Biochemist: The target is a polymerase beta nucleotidyltransferase domain-containing protein from Chlorobiaceae: METKQNVDQQVRDVLRAHSGITLAILFGSMADGTAGPESDLDLAVYAGRPITAEEKIQLIEELALQIGRPVDLVDMKTAGLPVMEQIFAKGRRIIGSNSLSAALLTRYQIDRADFLPIRQRVLEERRRRWIGA

The starting nanobody, numbered sequentially along its chain, is: EVQVVESGGGLVQPGGSLRLSCAASGFPSGISLRAMGWYRQAPGNQHERVALINYNDGTLYPDSVKGRFTISRDNAKNTGYLQMNSLKSEDTAVYYCAATTFDGRVTLYWGQGTQVTVSS

Co-folded model of the target and the binder:
């Protein structure tokens, strides 16, 4: 019986042709083991710059053809804090160095820390304005 | 509605060659074929991806067929091809084509398959 390639190796094989992608993290149901037959592949990628719309389309096409499933692709350069939290909390790294992954995690933690005081101040200002009006 | 239809399967002796065709049709206005892939499934086995061609004609093959199989396409005809050379008995399978389009999202379309049998 022929050994089936796992999803991680299938993703790596596609990404080898896309050398600008230096980090990739599988997340969502395929990373946490809850995927069913109809589950999407959720993949976060990093290129050090925003990925163009055409690059994103081509990556999704190649991954979908390789995996045989719909693909949701997230660009870590432009992603918002909620999706970045999901990626770092439950993601599994497919390619990329420990040092790059750590640097991006650190950047996310700094951004999250800076946002929390701003969010709290905005909510306090909205409460004061509502009461004072 | 986009449809994908394979053809060119058949019986061939070991060491022989076959060329499979994958015709895509039914595109909505302004929507065209983008990427294509070929897959196979033998009785008792899981699906194996045997070739992929991207929008820029880049290709990907597993080691099991590399050097023997070649994917290509003719965008004017919305048709892809799989040239299979130096065929072996273990290449016996149903071969499936898949194709993608983009209209705000990537959509994947599958054919119904064509039988390839490599036997003495």
């Amino acid at each position: 019986m022929e050994t089936k390639q796992n999803v991680d190796q299938q993703v790596r094989d596609v990404l080898r042709a896309h050398s600008g992608i230096t980090l990739a993290i599988l997340f969502g149901s395929m990373a946490d083991g809850t995927a069913g037959p109809e589950s999407d592949l959720d993949l976060a990628v990093y290129a050090g710059r925003p990925i163009t719309a055409e690059e994103k389309i081509q990556l999704i096409e190649e991954l979908a053809l390789q995996i045989g499933r719909p693909v949701d692709l997230v660009d870590m350069k432009t992603a918002g804090l909620p999706v970045m939290e999901q990626i770092f909390a439950k993601g599994r790294r497919i390619i990329g160095s420990n040092s790059l992954s750590a640097a991006l995690l650190t950047r996310y933690q700094i951004d999250r820390a800076d946002f929390l005081p701003i969010r709290q101040r905005v909510l306090e200002e909205r409460r004061r304005r509502w009461i004072g009006a | 509605e986009v449809q994908v239809v394979e053809s060119g399967g058949g019986l061939v002796q070991p060491g022989g060659s076959l060329r499979l065709s994958c015709a895509a049709s039914g595109f909505p206005s302004g929507i065209s074929l983008r990427a294509m892939g070929w897959y196979r499934q033998a009785p008792g086995n899981q699906h194996e991806r045997v070739a992929l061609i991207n929008y820029n004609d880049g290709t990907l093959y597993p080691d099991s067929v590399k050097g023997r199989f070649t994917i290509s396409r003719d965008n004017a005809k919305n048709t892809g091809y799989l040239q299979m050379n130096s065929l072996k008995s273990e290449d016996t399978a149903v071969y499936y084509c898949a194709a993608t389009t983009f209209d705000g999202r990537v959509t994947l379309y599958w054919g119904q398959g064509t039988q390839v049998t490599v036997s003495s």

Structural biologist: All the structures and binding effects here are computed, with none measured.

Biochemist: What happens on mutating the nanobody's leucine 60 to phenylalanine?

Structural biologist: The variant scores about level with the starting design, which stays the current lead. Leu60, in CDR2, rests against the target's Asp13 and Val14, while the ring finds no lasting partner. That contact may contribute little.

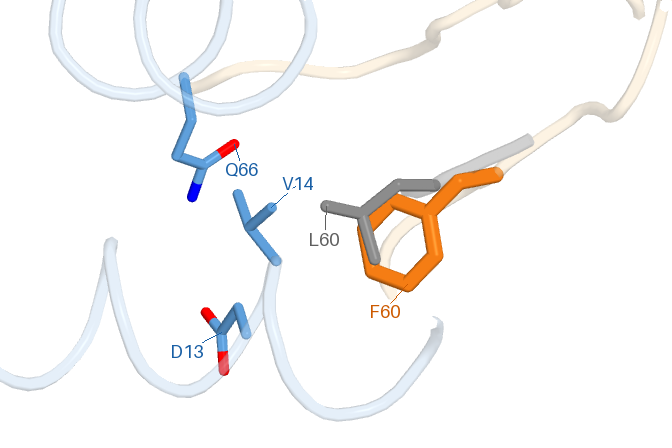
Leucine 60 to phenylalanine, with the old side chain gray, the new one orange, and target residues Asp13, Val14 and Gln66 blue. These views use one predicted model apiece and draw its polar contacts as dashes; the description keeps to bonds found in a majority of the models.

Biochemist: And valine 106 to tryptophan, in CDR3?

Structural biologist: It is predicted to bind far more weakly. Val106 sits against the target's Ile60 and Glu61, and with tryptophan the nanobody cannot be placed reliably. The indole is probably too bulky.

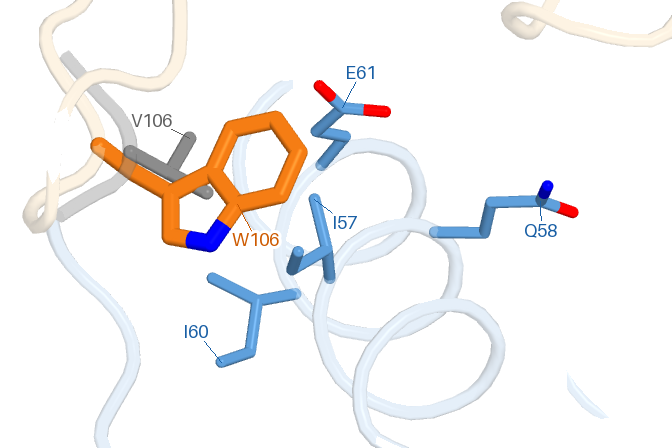
Valine 106 to tryptophan, overlaid on the earlier pose near target Ile60 and Glu61.

Biochemist: What about phenylalanine 102 to threonine, in the same loop?

Structural biologist: That scores below the current lead. Phe102 covers the target's Ile57, a hydrophobic contact that threonine seems too short to keep. In CDR2, Asn54 and Asn56 also lose their hydrogen bonds to target Glu62 and Gln58, although Tyr55 gains one to Gln58.

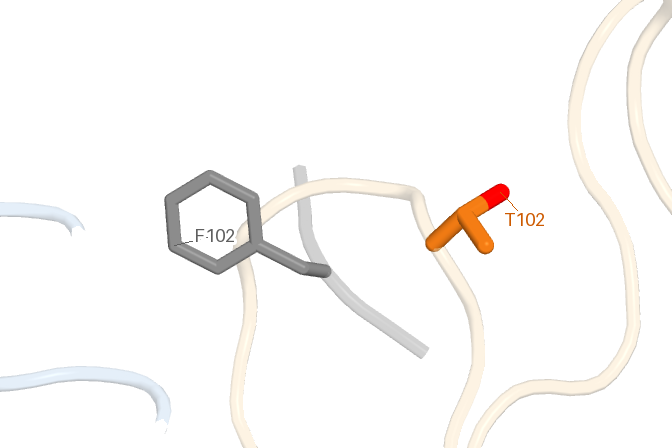
Phenylalanine 102 to threonine, with the earlier nanobody overlaid on the new pose.

Biochemist: How does valine 106 to leucine fare?

Structural biologist: It scores far below the current lead. Valine's fit against target Ile60 and Glu61 gives way to an uncertain binding mode. Leucine adds just one carbon and moves the branch point, so shape appears to matter beyond hydrophobicity.

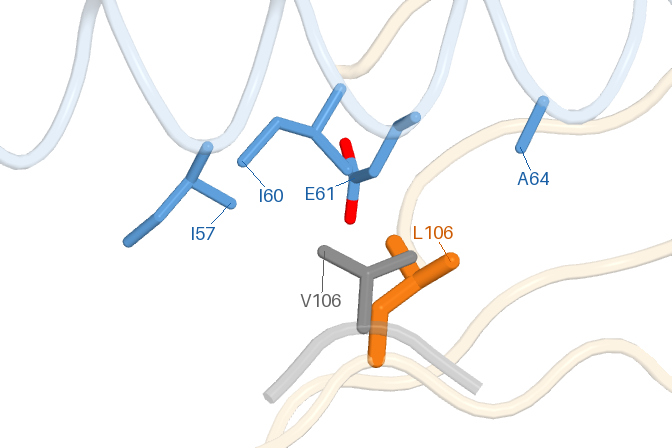
Valine 106 to leucine, beside target Ile57, Ile60, Glu61 and Ala64.

Biochemist: And leucine 108 to valine, also in CDR3?

Structural biologist: Predicted binding is essentially unchanged, so leucine stays. Leu108 lies against the target's Leu65 and Gly68, whereas valine only grazes Ala64 and Leu65. Close packing here seems dispensable.

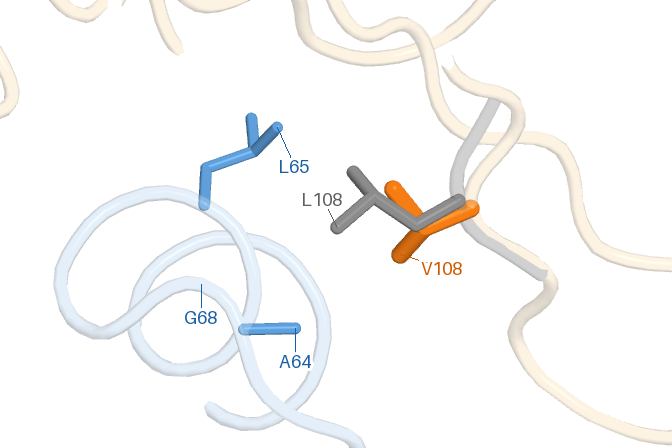
Leucine 108 to valine, near target Ala64, Leu65 and Gly68.

Biochemist: What does leucine 52 to histidine do in CDR2?

Structural biologist: The variant is predicted to bind more weakly. Leu52 touches both Glu62 and Leu65 on the target. Histidine keeps only Leu65, and the nanobody's Leu60 slips off target Val14. A flat, polar ring probably fits this surface less well than an aliphatic chain.

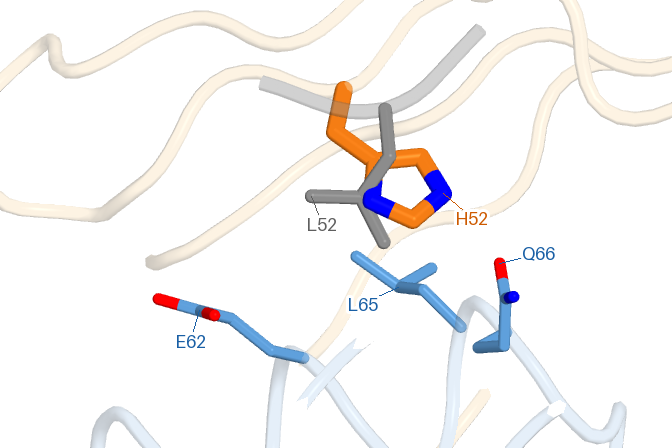
Leucine 52 to histidine, with target Glu62, Leu65 and Gln66.

Biochemist: How about glycine 37 to isoleucine, in CDR1?

Structural biologist: It scores about the same and is not kept. Isoleucine presses against the target's Leu65, which glycine hardly reaches. However, the nanobody's Tyr39 loses its hydrogen bond to that residue's backbone, and Leu108 leaves target Gly68, so gain and losses may cancel.

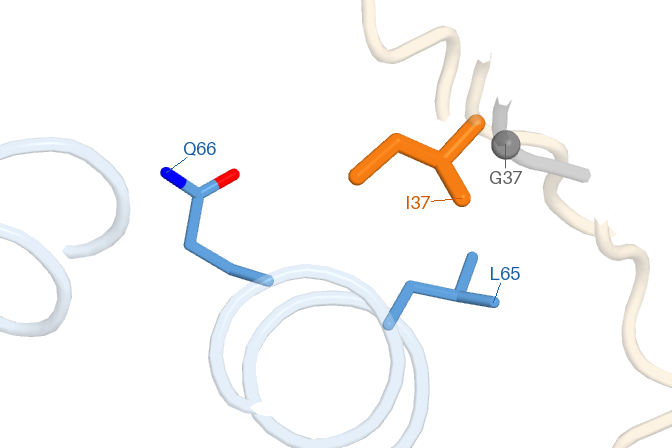
Glycine 37 to isoleucine, next to target Leu65 and Gln66.

Biochemist: And arginine 34 to tyrosine, in that loop too?

Structural biologist: This one falls far below the current lead. Arg34 forms salt bridges with the target's Glu54 and Glu61 and lies along Glu61. Tyrosine yields no dependable complex, plausibly because a neutral ring cannot replace that charge pairing.

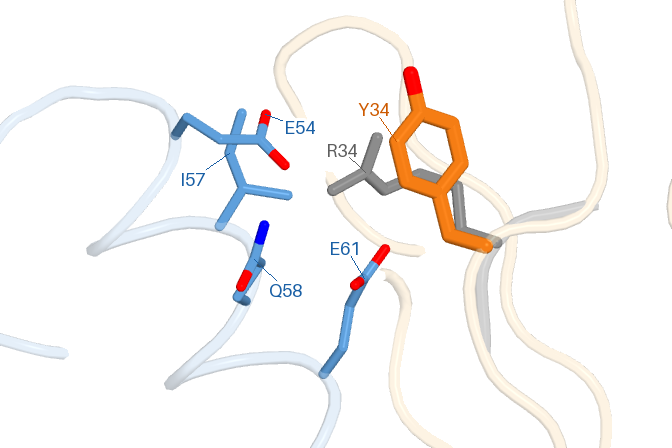
Arginine 34 to tyrosine, overlaid on the earlier pose near target Glu54 and Glu61.

Biochemist: What about arginine 34 to leucine?

Structural biologist: It too is predicted to bind far more weakly, and its placement is uncertain. Leucine can mimic arginine's hydrocarbon stem but offers the target's glutamates no charge, which suggests that packing alone is insufficient.

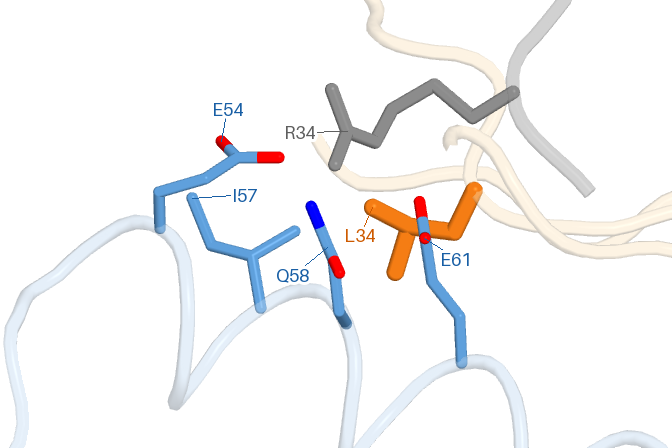
Arginine 34 to leucine, overlaid on the earlier pose near target Glu54 and Glu61.

Biochemist: What comes of tyrosine 55 to valine, in CDR2?

Structural biologist: It is predicted to bind more tightly and becomes the current lead. Tyr55 only brushes the target's Glu54, Gln58 and Glu61, while valine settles against Gln58. The compact side chain probably sits more easily on this helix.

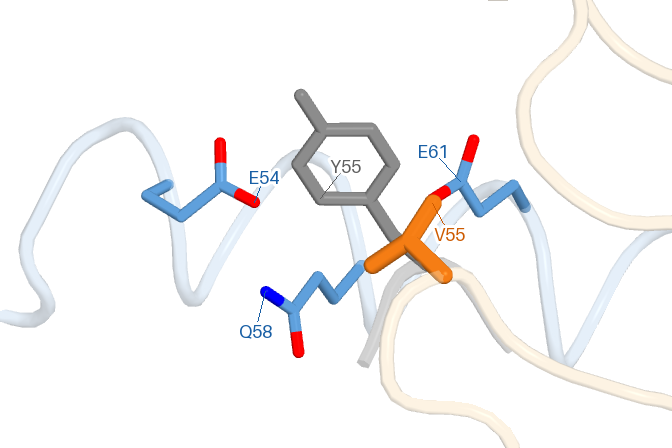
Tyrosine 55 to valine, beside target Glu54, Gln58 and Glu61.

Biochemist: With Val55 in place, what about alanine 98 to tyrosine, in CDR3?

Structural biologist: The variant scores below the current lead. Like alanine, tyrosine only skims the target's Leu65, and the nanobody's Tyr39 and Leu52 lose their packing against target Leu65 and Gln66, respectively. The ring may disturb its neighbours while adding nothing.

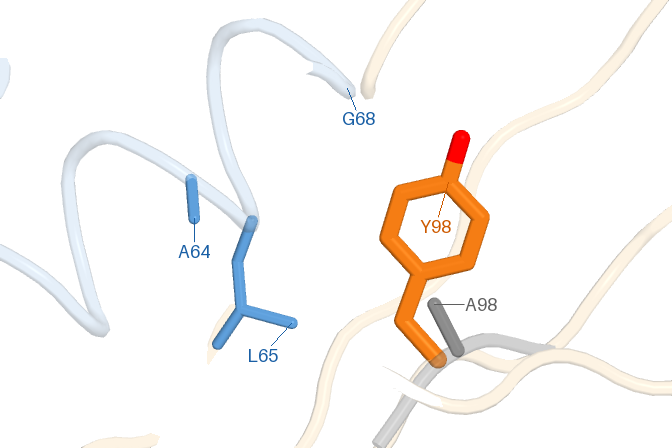
Alanine 98 to tyrosine, near target Ala64, Leu65 and Gly68.

Biochemist: And alanine 98 to aspartate?

Structural biologist: That scores above the current lead and is carried forward with Val55. Aspartate makes fuller contact with the target's Leu65. The nanobody's Arg49 takes over from Tyr39 in packing against Leu65 and hydrogen bonding to its backbone, giving up a bond to target Gln66. A carboxylate is an unusual partner for leucine, so the benefit may come from this rearrangement.

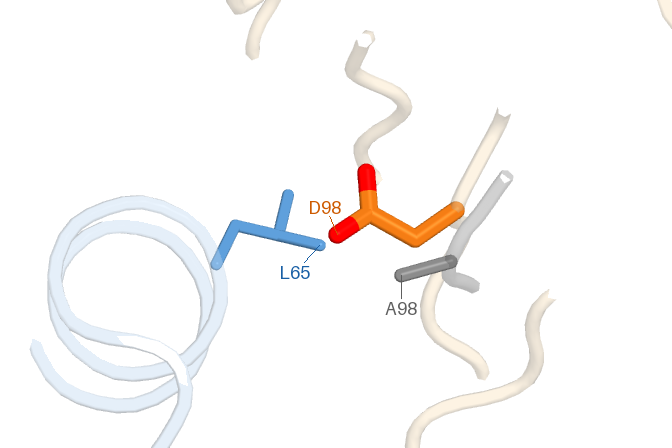
Alanine 98 to aspartate, next to target Leu65.

Biochemist: How does arginine 34 to glutamate compare with that design?

Structural biologist: It is predicted to bind far more weakly, with no trustworthy arrangement of the complex. A negative charge replaces the positive one that bridges target Glu54 and Glu61, and probably repels them.

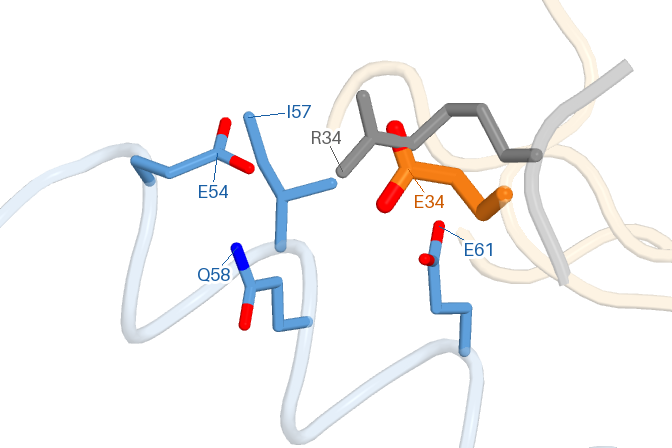
Arginine 34 to glutamate, overlaid on the earlier pose near target Glu54 and Glu61.

Biochemist: And arginine 34 to tyrosine, now alongside Val55 and Asp98?

Structural biologist: Again it scores far below the current lead and cannot be positioned reliably. Those two mutations apparently do not make up for losing the salt bridges.

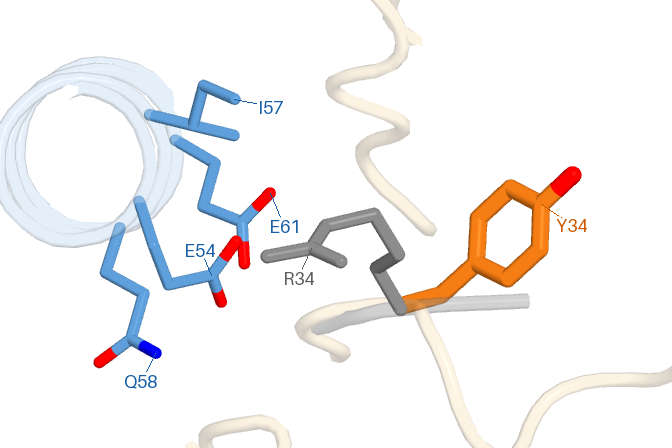
Arginine 34 to tyrosine, overlaid on the earlier pose with target Glu54, Ile57, Gln58 and Glu61.

Biochemist: What does alanine 35 to glycine do in CDR1?

Structural biologist: It scores about even, so alanine stays. Ala35 rests on the target's Glu61, whereas glycine only grazes Leu65. The nanobody's Glu48, Arg49 and Leu108 pick up contacts with target Gln5, Gln66 and Gly68, while Leu52 and Leu108 leave target Glu62 and Ala64. These shifts may offset one another.

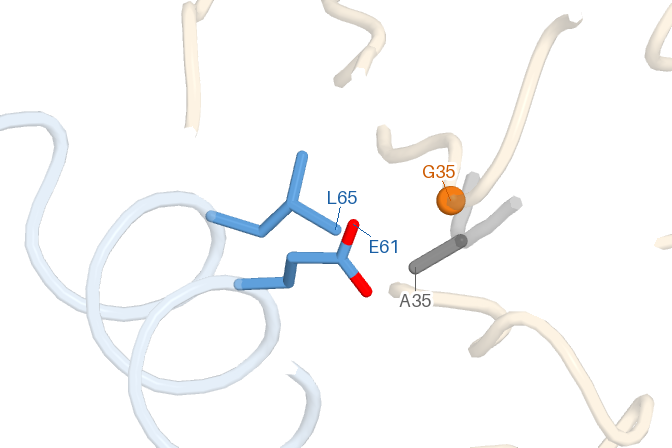
Alanine 35 to glycine, near target Glu61 and Leu65.

Biochemist: And valine 106 to tyrosine?

Structural biologist: The variant is predicted to bind far more weakly. On the target, tyrosine keeps Ile60, trades Glu61 for Ala64 and hydrogen bonds to the backbone of Val71. Those contacts alone don't explain so large a drop, though tryptophan and leucine also point to a site that tolerates little extra bulk.

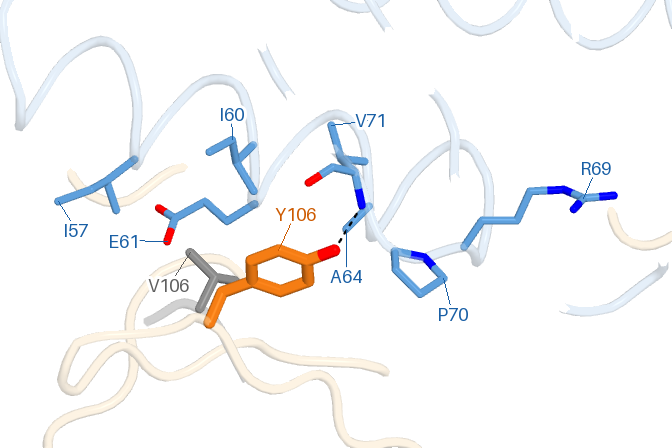
Valine 106 to tyrosine, with target Ile60, Glu61, Ala64 and Val71.

Biochemist: Which design comes out best overall?

Structural biologist: The one combining tyrosine 55 to valine with alanine 98 to aspartate. It is predicted to bind more tightly than the starting nanobody, and its interface is modelled with confidence. Its sequence is: EVQVVESGGGLVQPGGSLRLSCAASGFPSGISLRAMGWYRQAPGNQHERVALINVNDGTLYPDSVKGRFTISRDNAKNTGYLQMNSLKSEDTAVYYCDATTFDGRVTLYWGQGTQVTVSS

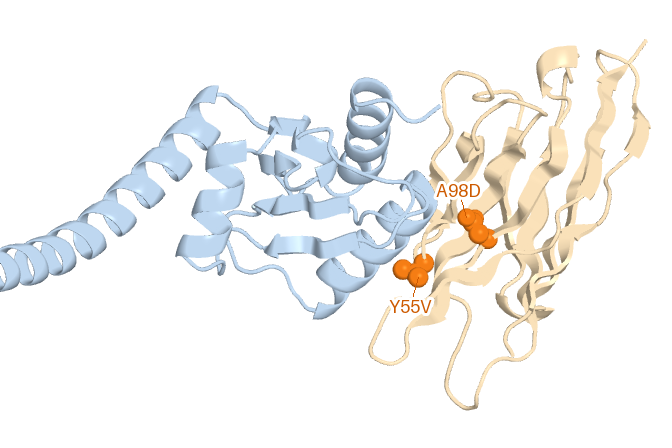
The whole final complex, with the target pale blue, the nanobody pale orange, and the mutated side chains Val55 and Asp98 as orange spheres.

Biochemist: So what does this target want from a binder?

Structural biologist: The predictions favor a close fit along the target's helical surface from Glu54 to Gln66. The strongest preferences are for the nanobody's positively charged Arg34, bridging target Glu54 and Glu61, and its small, branched Val106, against target Ile60 and Glu61.

They also favor hydrophobic cover from Phe102 over target Ile57 and from Leu52 over target Glu62 and Leu65, with compact Val55 at target Gln58. Asp98 and Arg49 meet the target's Leu65, while Asn54 and Asn56 supply hydrogen bonds to the helix. Nanobody positions 35, 37, 60 and 108 look more forgiving, though each on the evidence of one mutation.

The changes to avoid are removing or reversing the charge at 34, enlarging 106, and placing a small polar residue at 102, histidine at 52 or a bulky ring at 98.